# Side chains at the interface of a minibinder and a Dickkopf-domain protein

A tyrosine on one of the target's helices lay at the heart of this site, with phenylalanines from a 70-residue minibinder gathered around it. The target was a Dickkopf N-terminal cysteine-rich domain-containing protein from Polyangiaceae. All structures and binding effects described here were computed, not measured in a laboratory.

Target sequence: MKQLVWSLPLAFLLACGAGTGSSGSDNGEGGSGGEGGNDPGPSSSSTSSSSTSSSSSSTSSGPSGLTEMDRLQVFCEKTMLAGCPAWFSSTAQCVDIMSKTQTDLCQDKWVAETDCLGKTQAGDWTCNGAGEPEVVGTICRDEYGFGSYCRITVATPACYGAACMYDSDCSGESKCNEATEHCVESSAQCGGLPCKYNADCPSAFKCNDALGQCVLP

Starting binder: MKIFKATKDGKNFVAEVNPEEGTIIVSIDDLDGKIVFPLPPSLADDDEKIKDFIDIAIKFFGFDVEFEKV

Predicted starting complex, target first:
């Protein structure tokens, strides 16, 4: 699905959503080396031998333990197998942009998407009429479709804006959605947005209690 | 306007596709309210891709059904 449908080109959307991301760095603490750097060996030298053990650490390793960087790498390497002209120009660009689009709202879909996509191969991909990657047949179609739909349609800046606790934390005519704790613009079309109360939804929508999601009356 | 329908477990699903407004609105028996999807403009003239999109989008809301154009 193409994000352009509702607003700006893919790249532009991503920039809009987080423009400032930030490279990393917050290391505010500076104590960065604190974890592993060798050079910064803690006490300097002792550089913590760190030991070692660690290595494993992170351990996040097991199949069920993919890190977020692993998932970004999977998504980007696999969706780029088709070589589509309206997609990212390099894996590094893809990783950089996609890392700024992740939200807690779409996390479960993202995990399922990247778990499935990790099993795809070049022959499983093609380019759609907009020049974007599309899976062939049914492999991972639901998982890719759900992740894309969540990112492009549900977790948009209009539906999943600034973090909030109260309506007064939101600018303009936006209000705080208490289910997501993010601001929602009153004129947005937020299908699938979680909700607890009608006031959590854009003005034209109401909360369906059985779905826990915004629907049109 | 294009209309797609599905039935599952005795419930009727009706998807109204409005290319001019760029929307797909799904009504389901006994569901309070209607589910709205945006219609990607690139699909507007391809009924099979519209069907495939609706099938996937409705699964996002938890409904595993298969629509057919009316």
């Amino acid at each position: 699905m193409k994000q352009l449908v509702w607003s700006l080109p893919l790249a532009f959307l991503l920039a809009c959503g987080a423009g400032t991301g930030s490279s990393g760095s917050d290391n505010g603490e500076g104590g960065s080396g604190g974890e592993g750097g060798n050079d910064p060996g803690p006490s300097s030298s002792s550089t913590s031998s760190s030991s070692t053990s660690s290595s494993s650490s992170s351990t996040s390793s097991g199949p069920s333990g993919l890190t977020e960087m692993d998932r970004l790498q999977v998504f980007c390497e696999k969706t780029m197998l088709a070589g589509c002209p309206a997609w990212f120009s390099s894996t590094a660009q893809c990783v950089d942009i996609m890392s700024k689009t992740q939200t807690d709202l779409c996390q479960d879909k993202w995990v399922a998407e990247t778990d499935c996509l990790g099993k795809t191969q070049a022959g499983d991909w093609t380019c759609n009429g907009a020049g974007e990657p599309e899976v062939v047949g049914t492999i991972c179609r639901d998982e890719y479709g759900f992740g894309s739909y969540c990112r492009i349609t549900v977790a948009t800046p209009a539906c999943y804006g600034a973090a909030c606790m109260y309506d007064s934390d939101c600018s303009g005519e936006s209000k705080c959605n208490e289910a997501t704790e993010h601001c929602v613009e009153s004129s947005a079309q937020c299908g699938g947005l979680p909700c607890k109360y009608n006031a959590d939804c854009p003005s034209a929508f109401k909360c369906n209690d059985a779905l826990g999601q915004c629907v049109l009356p | 306007m294009k209309i797609f329908k599905a039935t599952k477990d005795g419930k009727n699903f009706v998807a109204e596709v409005n290319p001019e407004e760029g929307t797909i609105i799904v009504s389901i028996d006994d569901l309070d309210g209607k589910i709205v999807f945006p219609l990607p403009p690139s699909l507007a003239d391809d009924d099979e891709k519209i069907k495939d999109f609706i099938d996937i989008a409705i699964k996002f809301f938890g409904f595993d059904v298969e629509f057919e154009k009316v």

The binder's first helix lay against the target helix bearing Tyr149, while its fourth strand made a backbone hydrogen bond with target Leu216. Each mutant was compared with its parent, the best design up to that point.

## The loop and strands near target Leu211 and Leu216

Leu31Glu changed a binder loop residue that rested against target Leu211. The mutant was predicted to bind more weakly. Glu31 formed a hydrogen bond with target Asn208 but gave up the Leu211 contact, suggesting that the polar bond did not repay the loss of a nonpolar side chain.

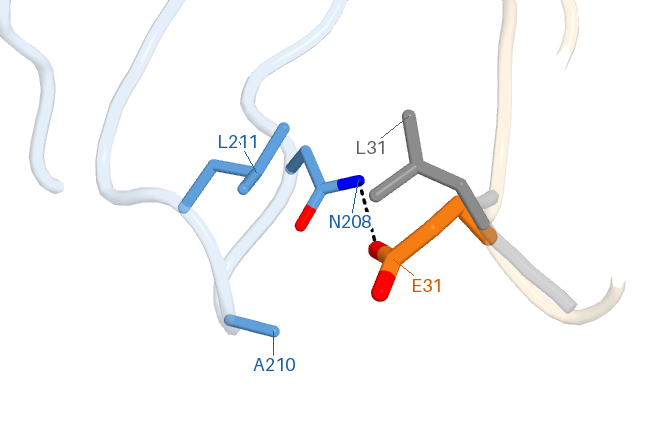
Leu31Glu, with the old side chain in gray, the new one in orange, and target Asn208, Ala210 and Leu211 in blue. Each close-up shows one of several predicted models, with close polar atoms joined by dashes; a bond that most other predictions lack is treated as absent in the text.

Lys34Phe altered the fourth-strand residue whose backbone paired with target Leu216. It was predicted to be tolerated, without benefit. The backbone bond survived and the ring met target Leu216 and Pro217. As the binder shifted, its Asp52 gained a salt bridge to target Arg141 and its Phe60 left target Phe146, so gains and losses may have cancelled.

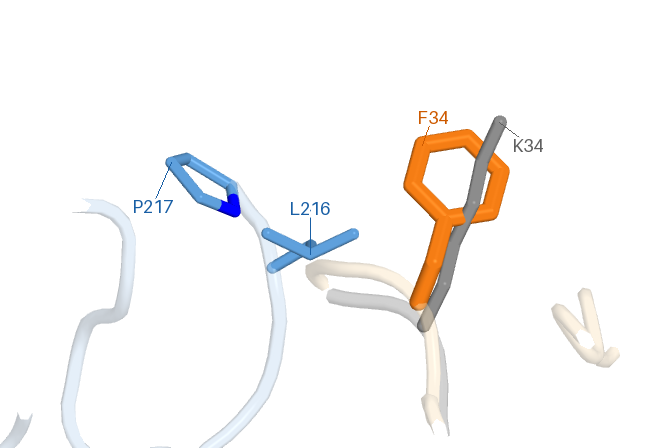
Lys34Phe beside target Leu216 and Pro217.

Leu31Tyr put an aromatic ring in place of the leucine touching target Leu211. This was expected to hurt. The binder moved, and Tyr31 only grazed target Asn208, Ala210 and Leu211, perhaps because the long, flat side chain fitted poorly there.

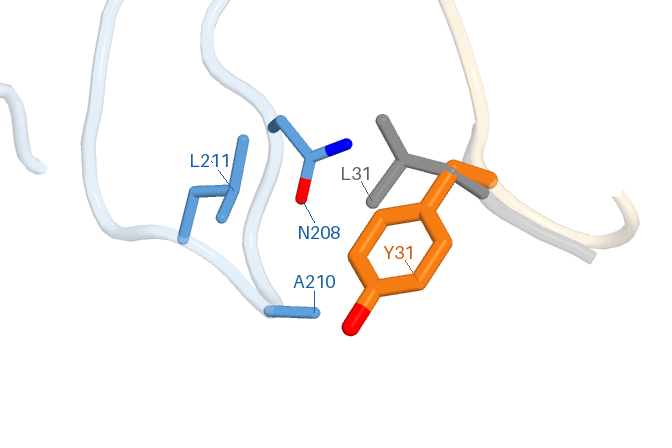
Leu31Tyr with target Asn208, Ala210 and Leu211.

Ile25Arg, in the third strand, replaced a residue that just brushed target Leu216. Predicted binding stayed about level. Arg25 settled against Leu216 in a shifted pose, a gain possibly offset as binder Val36 parted from target Phe205 and binder Phe61 from target Tyr149.

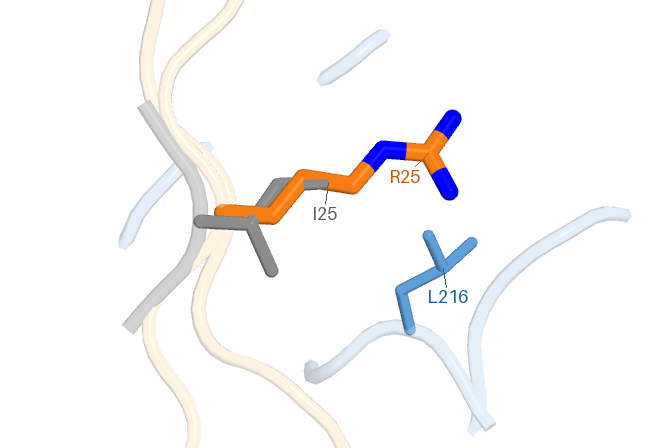
Ile25Arg next to target Leu216.

## The fourth strand and the edges of the site

Pro40Leu changed a loop residue with no lasting hold on the target. The mutation was predicted to be neutral. The pose adjusted and Leu40 reached target Leu8, but this contact outside the main site apparently added little.

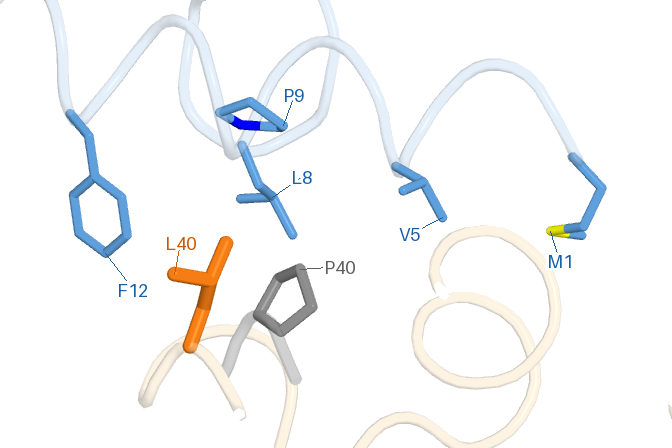
Pro40Leu with target Val5, Leu8, Pro9 and Phe12.

Ile35Phe enlarged a fourth-strand side chain that lay against target Leu211. It was expected neither to help nor to hurt. Phe35 kept the same partner as the binder shifted, suggesting that either hydrophobic shape could serve.

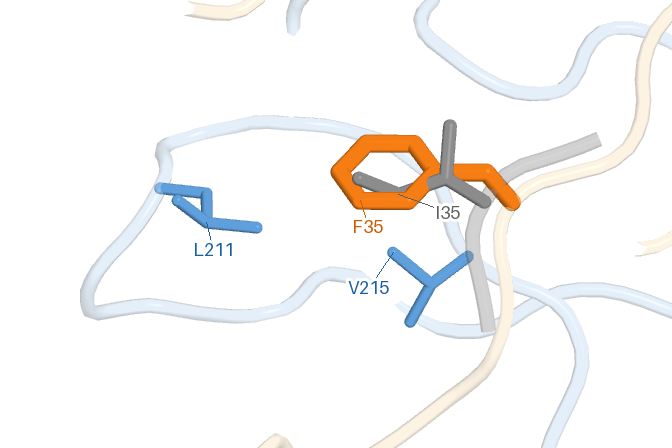
Ile35Phe near target Leu211 and Val215.

Asn18Asp added a negative charge in the second strand, where the asparagine had no stable target contact. Binding was predicted to be essentially unchanged. Asp18 also stayed clear of the target, the likely reason, although binder Val36 lost its contact with target Phe205.

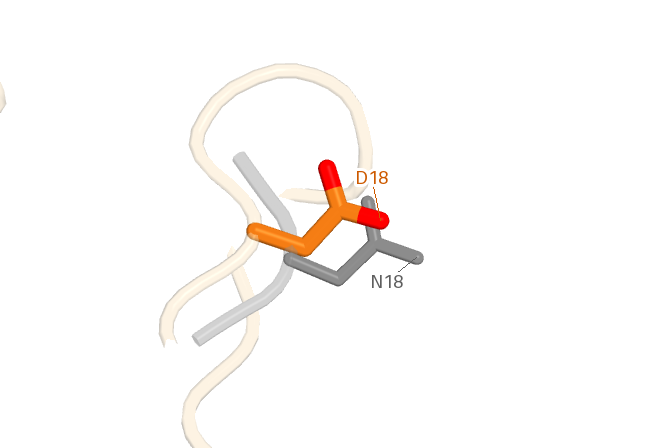
Asn18Asp, with no target residue near enough to draw.

## The loops flanking the fourth strand

Leu31His exchanged the leucine on target Leu211 for a polar ring. This mutant was predicted to bind much more weakly. His31 found no consistent partner, so the loop seemed to have surrendered a hydrophobic contact for nothing.

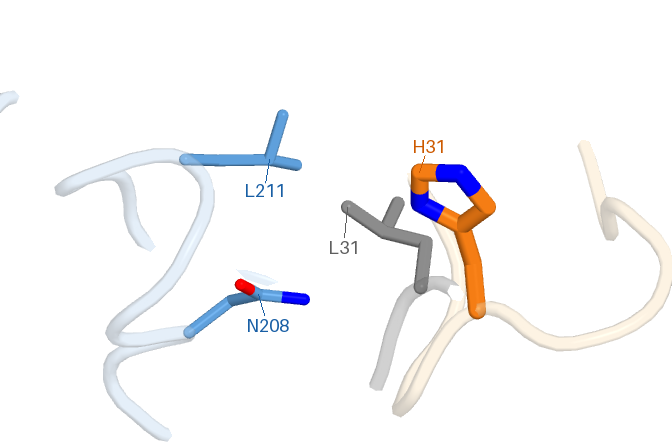
Leu31His with target Asn208 and Leu211.

Leu31Arg replaced the same leucine, the neighbor of target Leu211, with a long, positively charged side chain. It was predicted to diminish binding sharply. The complex could not be modelled reliably, leaving no contacts to interpret, though a charge plausibly suited this nonpolar spot poorly.

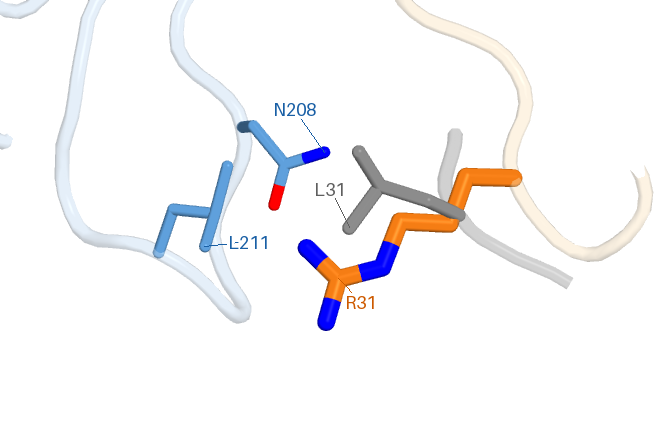
Leu31Arg with target Asn208 and Leu211.

Pro40Phe substituted an aromatic residue for the loop proline, which lacked a regular target partner. The mutant was predicted to bind about as tightly as the parent. Phe40 leaned on target Ile152 in an altered pose, and again a new contact from this position seemed to count for little.

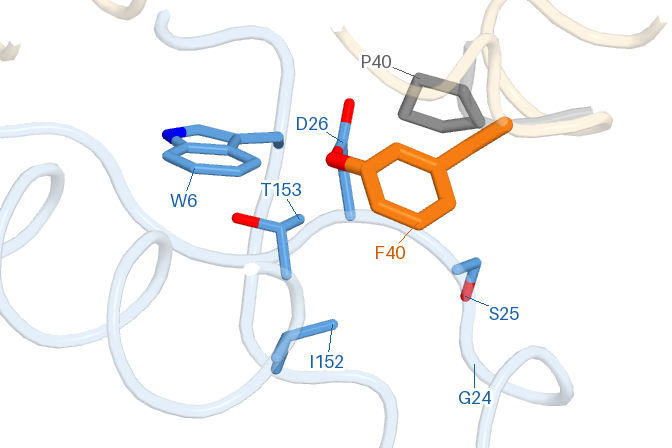
Pro40Phe near target Trp6, Ile152 and Thr153, with the old binder laid onto the new pose.

Pro41Val changed the next proline, likewise without a persistent target contact. It was predicted to make little difference. Val41 found no partner either, which may explain the result, though the binder moved and its Phe61 slipped off target Tyr149.

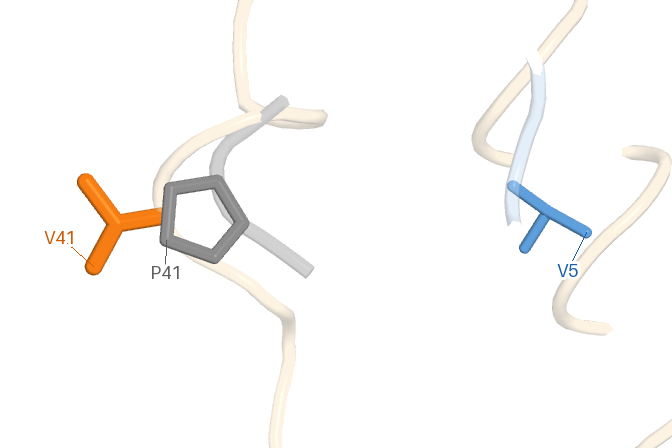
Pro41Val with target Val5.

Leu31Ile swapped the leucine against target Leu211 for its isomer. This was predicted to be tolerated, with no gain. Ile31 only skimmed target Asn208 and Leu211, and binder Phe61 left target Tyr149 as the pose changed. Compact, aliphatic character may therefore have mattered more here than close contact with Leu211 itself.

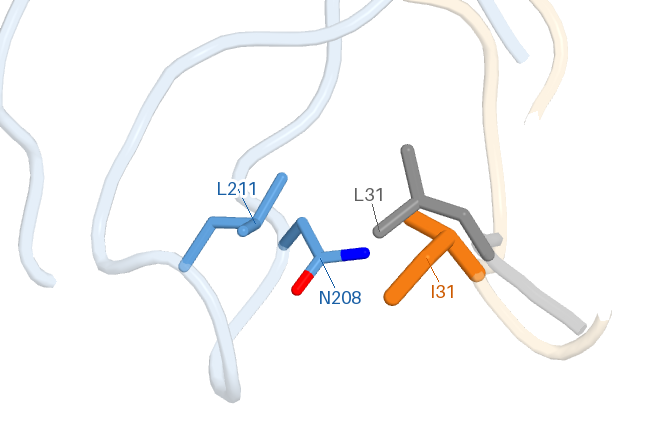
Leu31Ile beside target Asn208 and Leu211.

Leu43Val shortened a loop side chain that made no sustained contact with the target. It was expected to leave binding much as it was. Val43 was equally unengaged, as might be expected of a position outside the interface. No mutation so far had been kept, so the starting binder remained the parent.

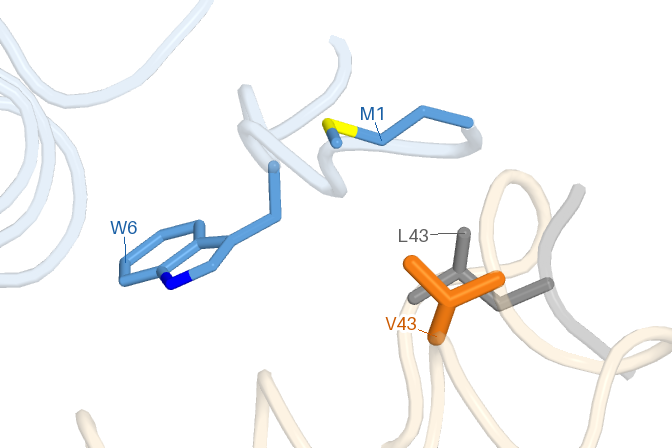
Leu43Val with target Met1 and Trp6.

## The strand and helix facing target Gly191 and Tyr149

Val36Gln lengthened a fourth-strand residue that sat against target Phe205 and Leu216. It was predicted to boost binding, and the mutant became the parent. Gln36 retained both contacts and hydrogen-bonded to the backbone of target Gly191. In the shifted pose, binder Ile25 closed on target Leu216, while binder Phe60 and Phe61 lost target Phe146 and Tyr149, respectively. Glutamine probably helped because its methylene groups preserved the packing while its amide reached a polar partner.

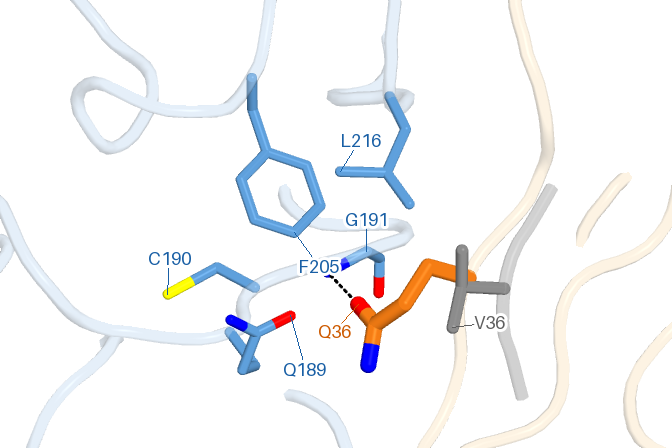
Val36Gln among target Gly191, Phe205 and Leu216.

Ile56Lys, made on this new parent, changed a first-helix residue that nestled against target Gly145 and Phe146. It was predicted to be severely damaging and was dropped. Lys56 lay close to the positive charge of target Arg141. The binder shifted, breaking the bond from its Gln36 to target Gly191 and separating its Phe53 from target Tyr149. Repulsion and lost hydrophobic packing probably combined to unseat the helix.

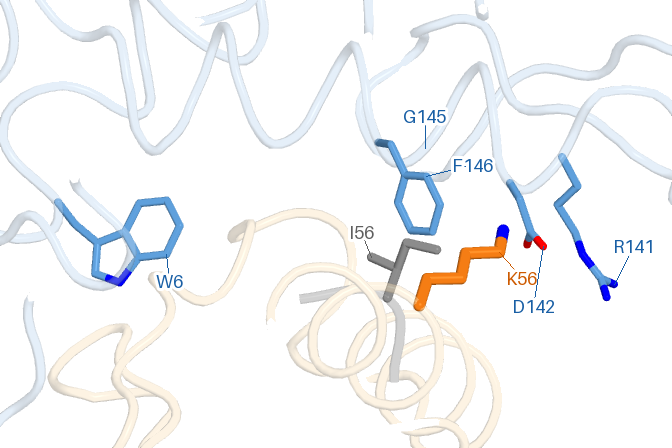
Ile56Lys with target Arg141, Asp142, Gly145 and Phe146.

Phe37Met, also made on the Val36Gln parent, replaced a fourth-strand ring that pressed on target Tyr149. The mutant was predicted to bind far more tightly and was kept. Met37 itself made only glancing contact with Tyr149, but the binder resettled. Its Pro41 met target Trp6, and its Phe60 gained contact with target Gly192 and a backbone hydrogen bond to target Gln213, while its Ile25 drew away from target Leu216. The slimmer, flexible methionine may have let other residues seat better, an effect its own contacts would not reveal.

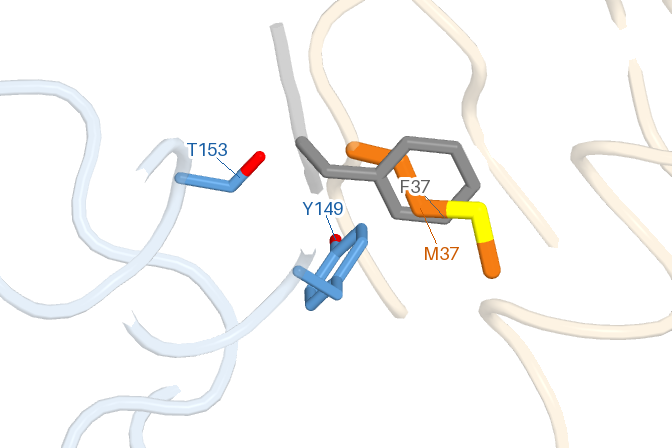
Phe37Met near target Tyr149 and Thr153.

## The interface as a whole

The best design was Val36Gln+Phe37Met. Its interface was modelled with confidence, and it was predicted to bind much more tightly than the starting binder.

Final binder: MKIFKATKDGKNFVAEVNPEEGTIIVSIDDLDGKIQMPLPPSLADDDEKIKDFIDIAIKFFGFDVEFEKV

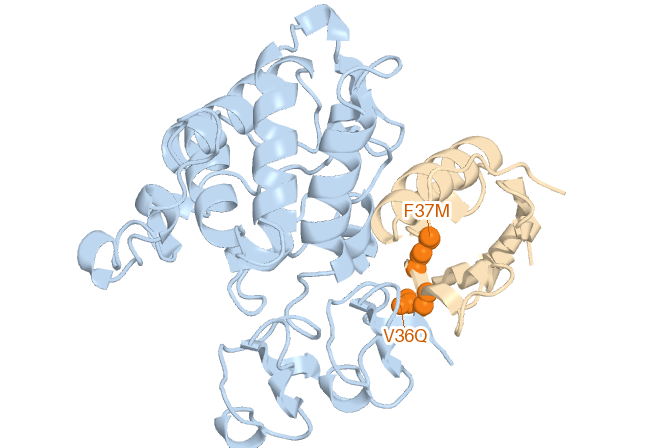
The final complex, with the target in pale blue, the binder in pale orange, and the Val36Gln and Phe37Met side chains as orange spheres.

The predictions favored a hydrophobic binder face, with Phe53, Ala57, Phe60 and Phe61 around target Tyr149 and Ile56 against target Gly145 and Phe146. Salt bridges bordered it, joining binder Asp32, Lys49, Asp52 and Lys59 to target Lys206, Glu134, Arg141 and Asp142, respectively. Of these binder positions, only 56 was tested by mutation.

Along the binder's fourth strand, the models favored backbone pairing at position 34, a side chain at 36 able both to pack and to hydrogen-bond, and flexible methionine over phenylalanine at 37. Binder position 31 was best served by leucine or isoleucine, while extra hydrophobic contacts at 34 or 40 brought no predicted gain. The predictions argued for avoiding charged or aromatic side chains at binder position 31 and a positive charge at binder position 56, beside target Arg141.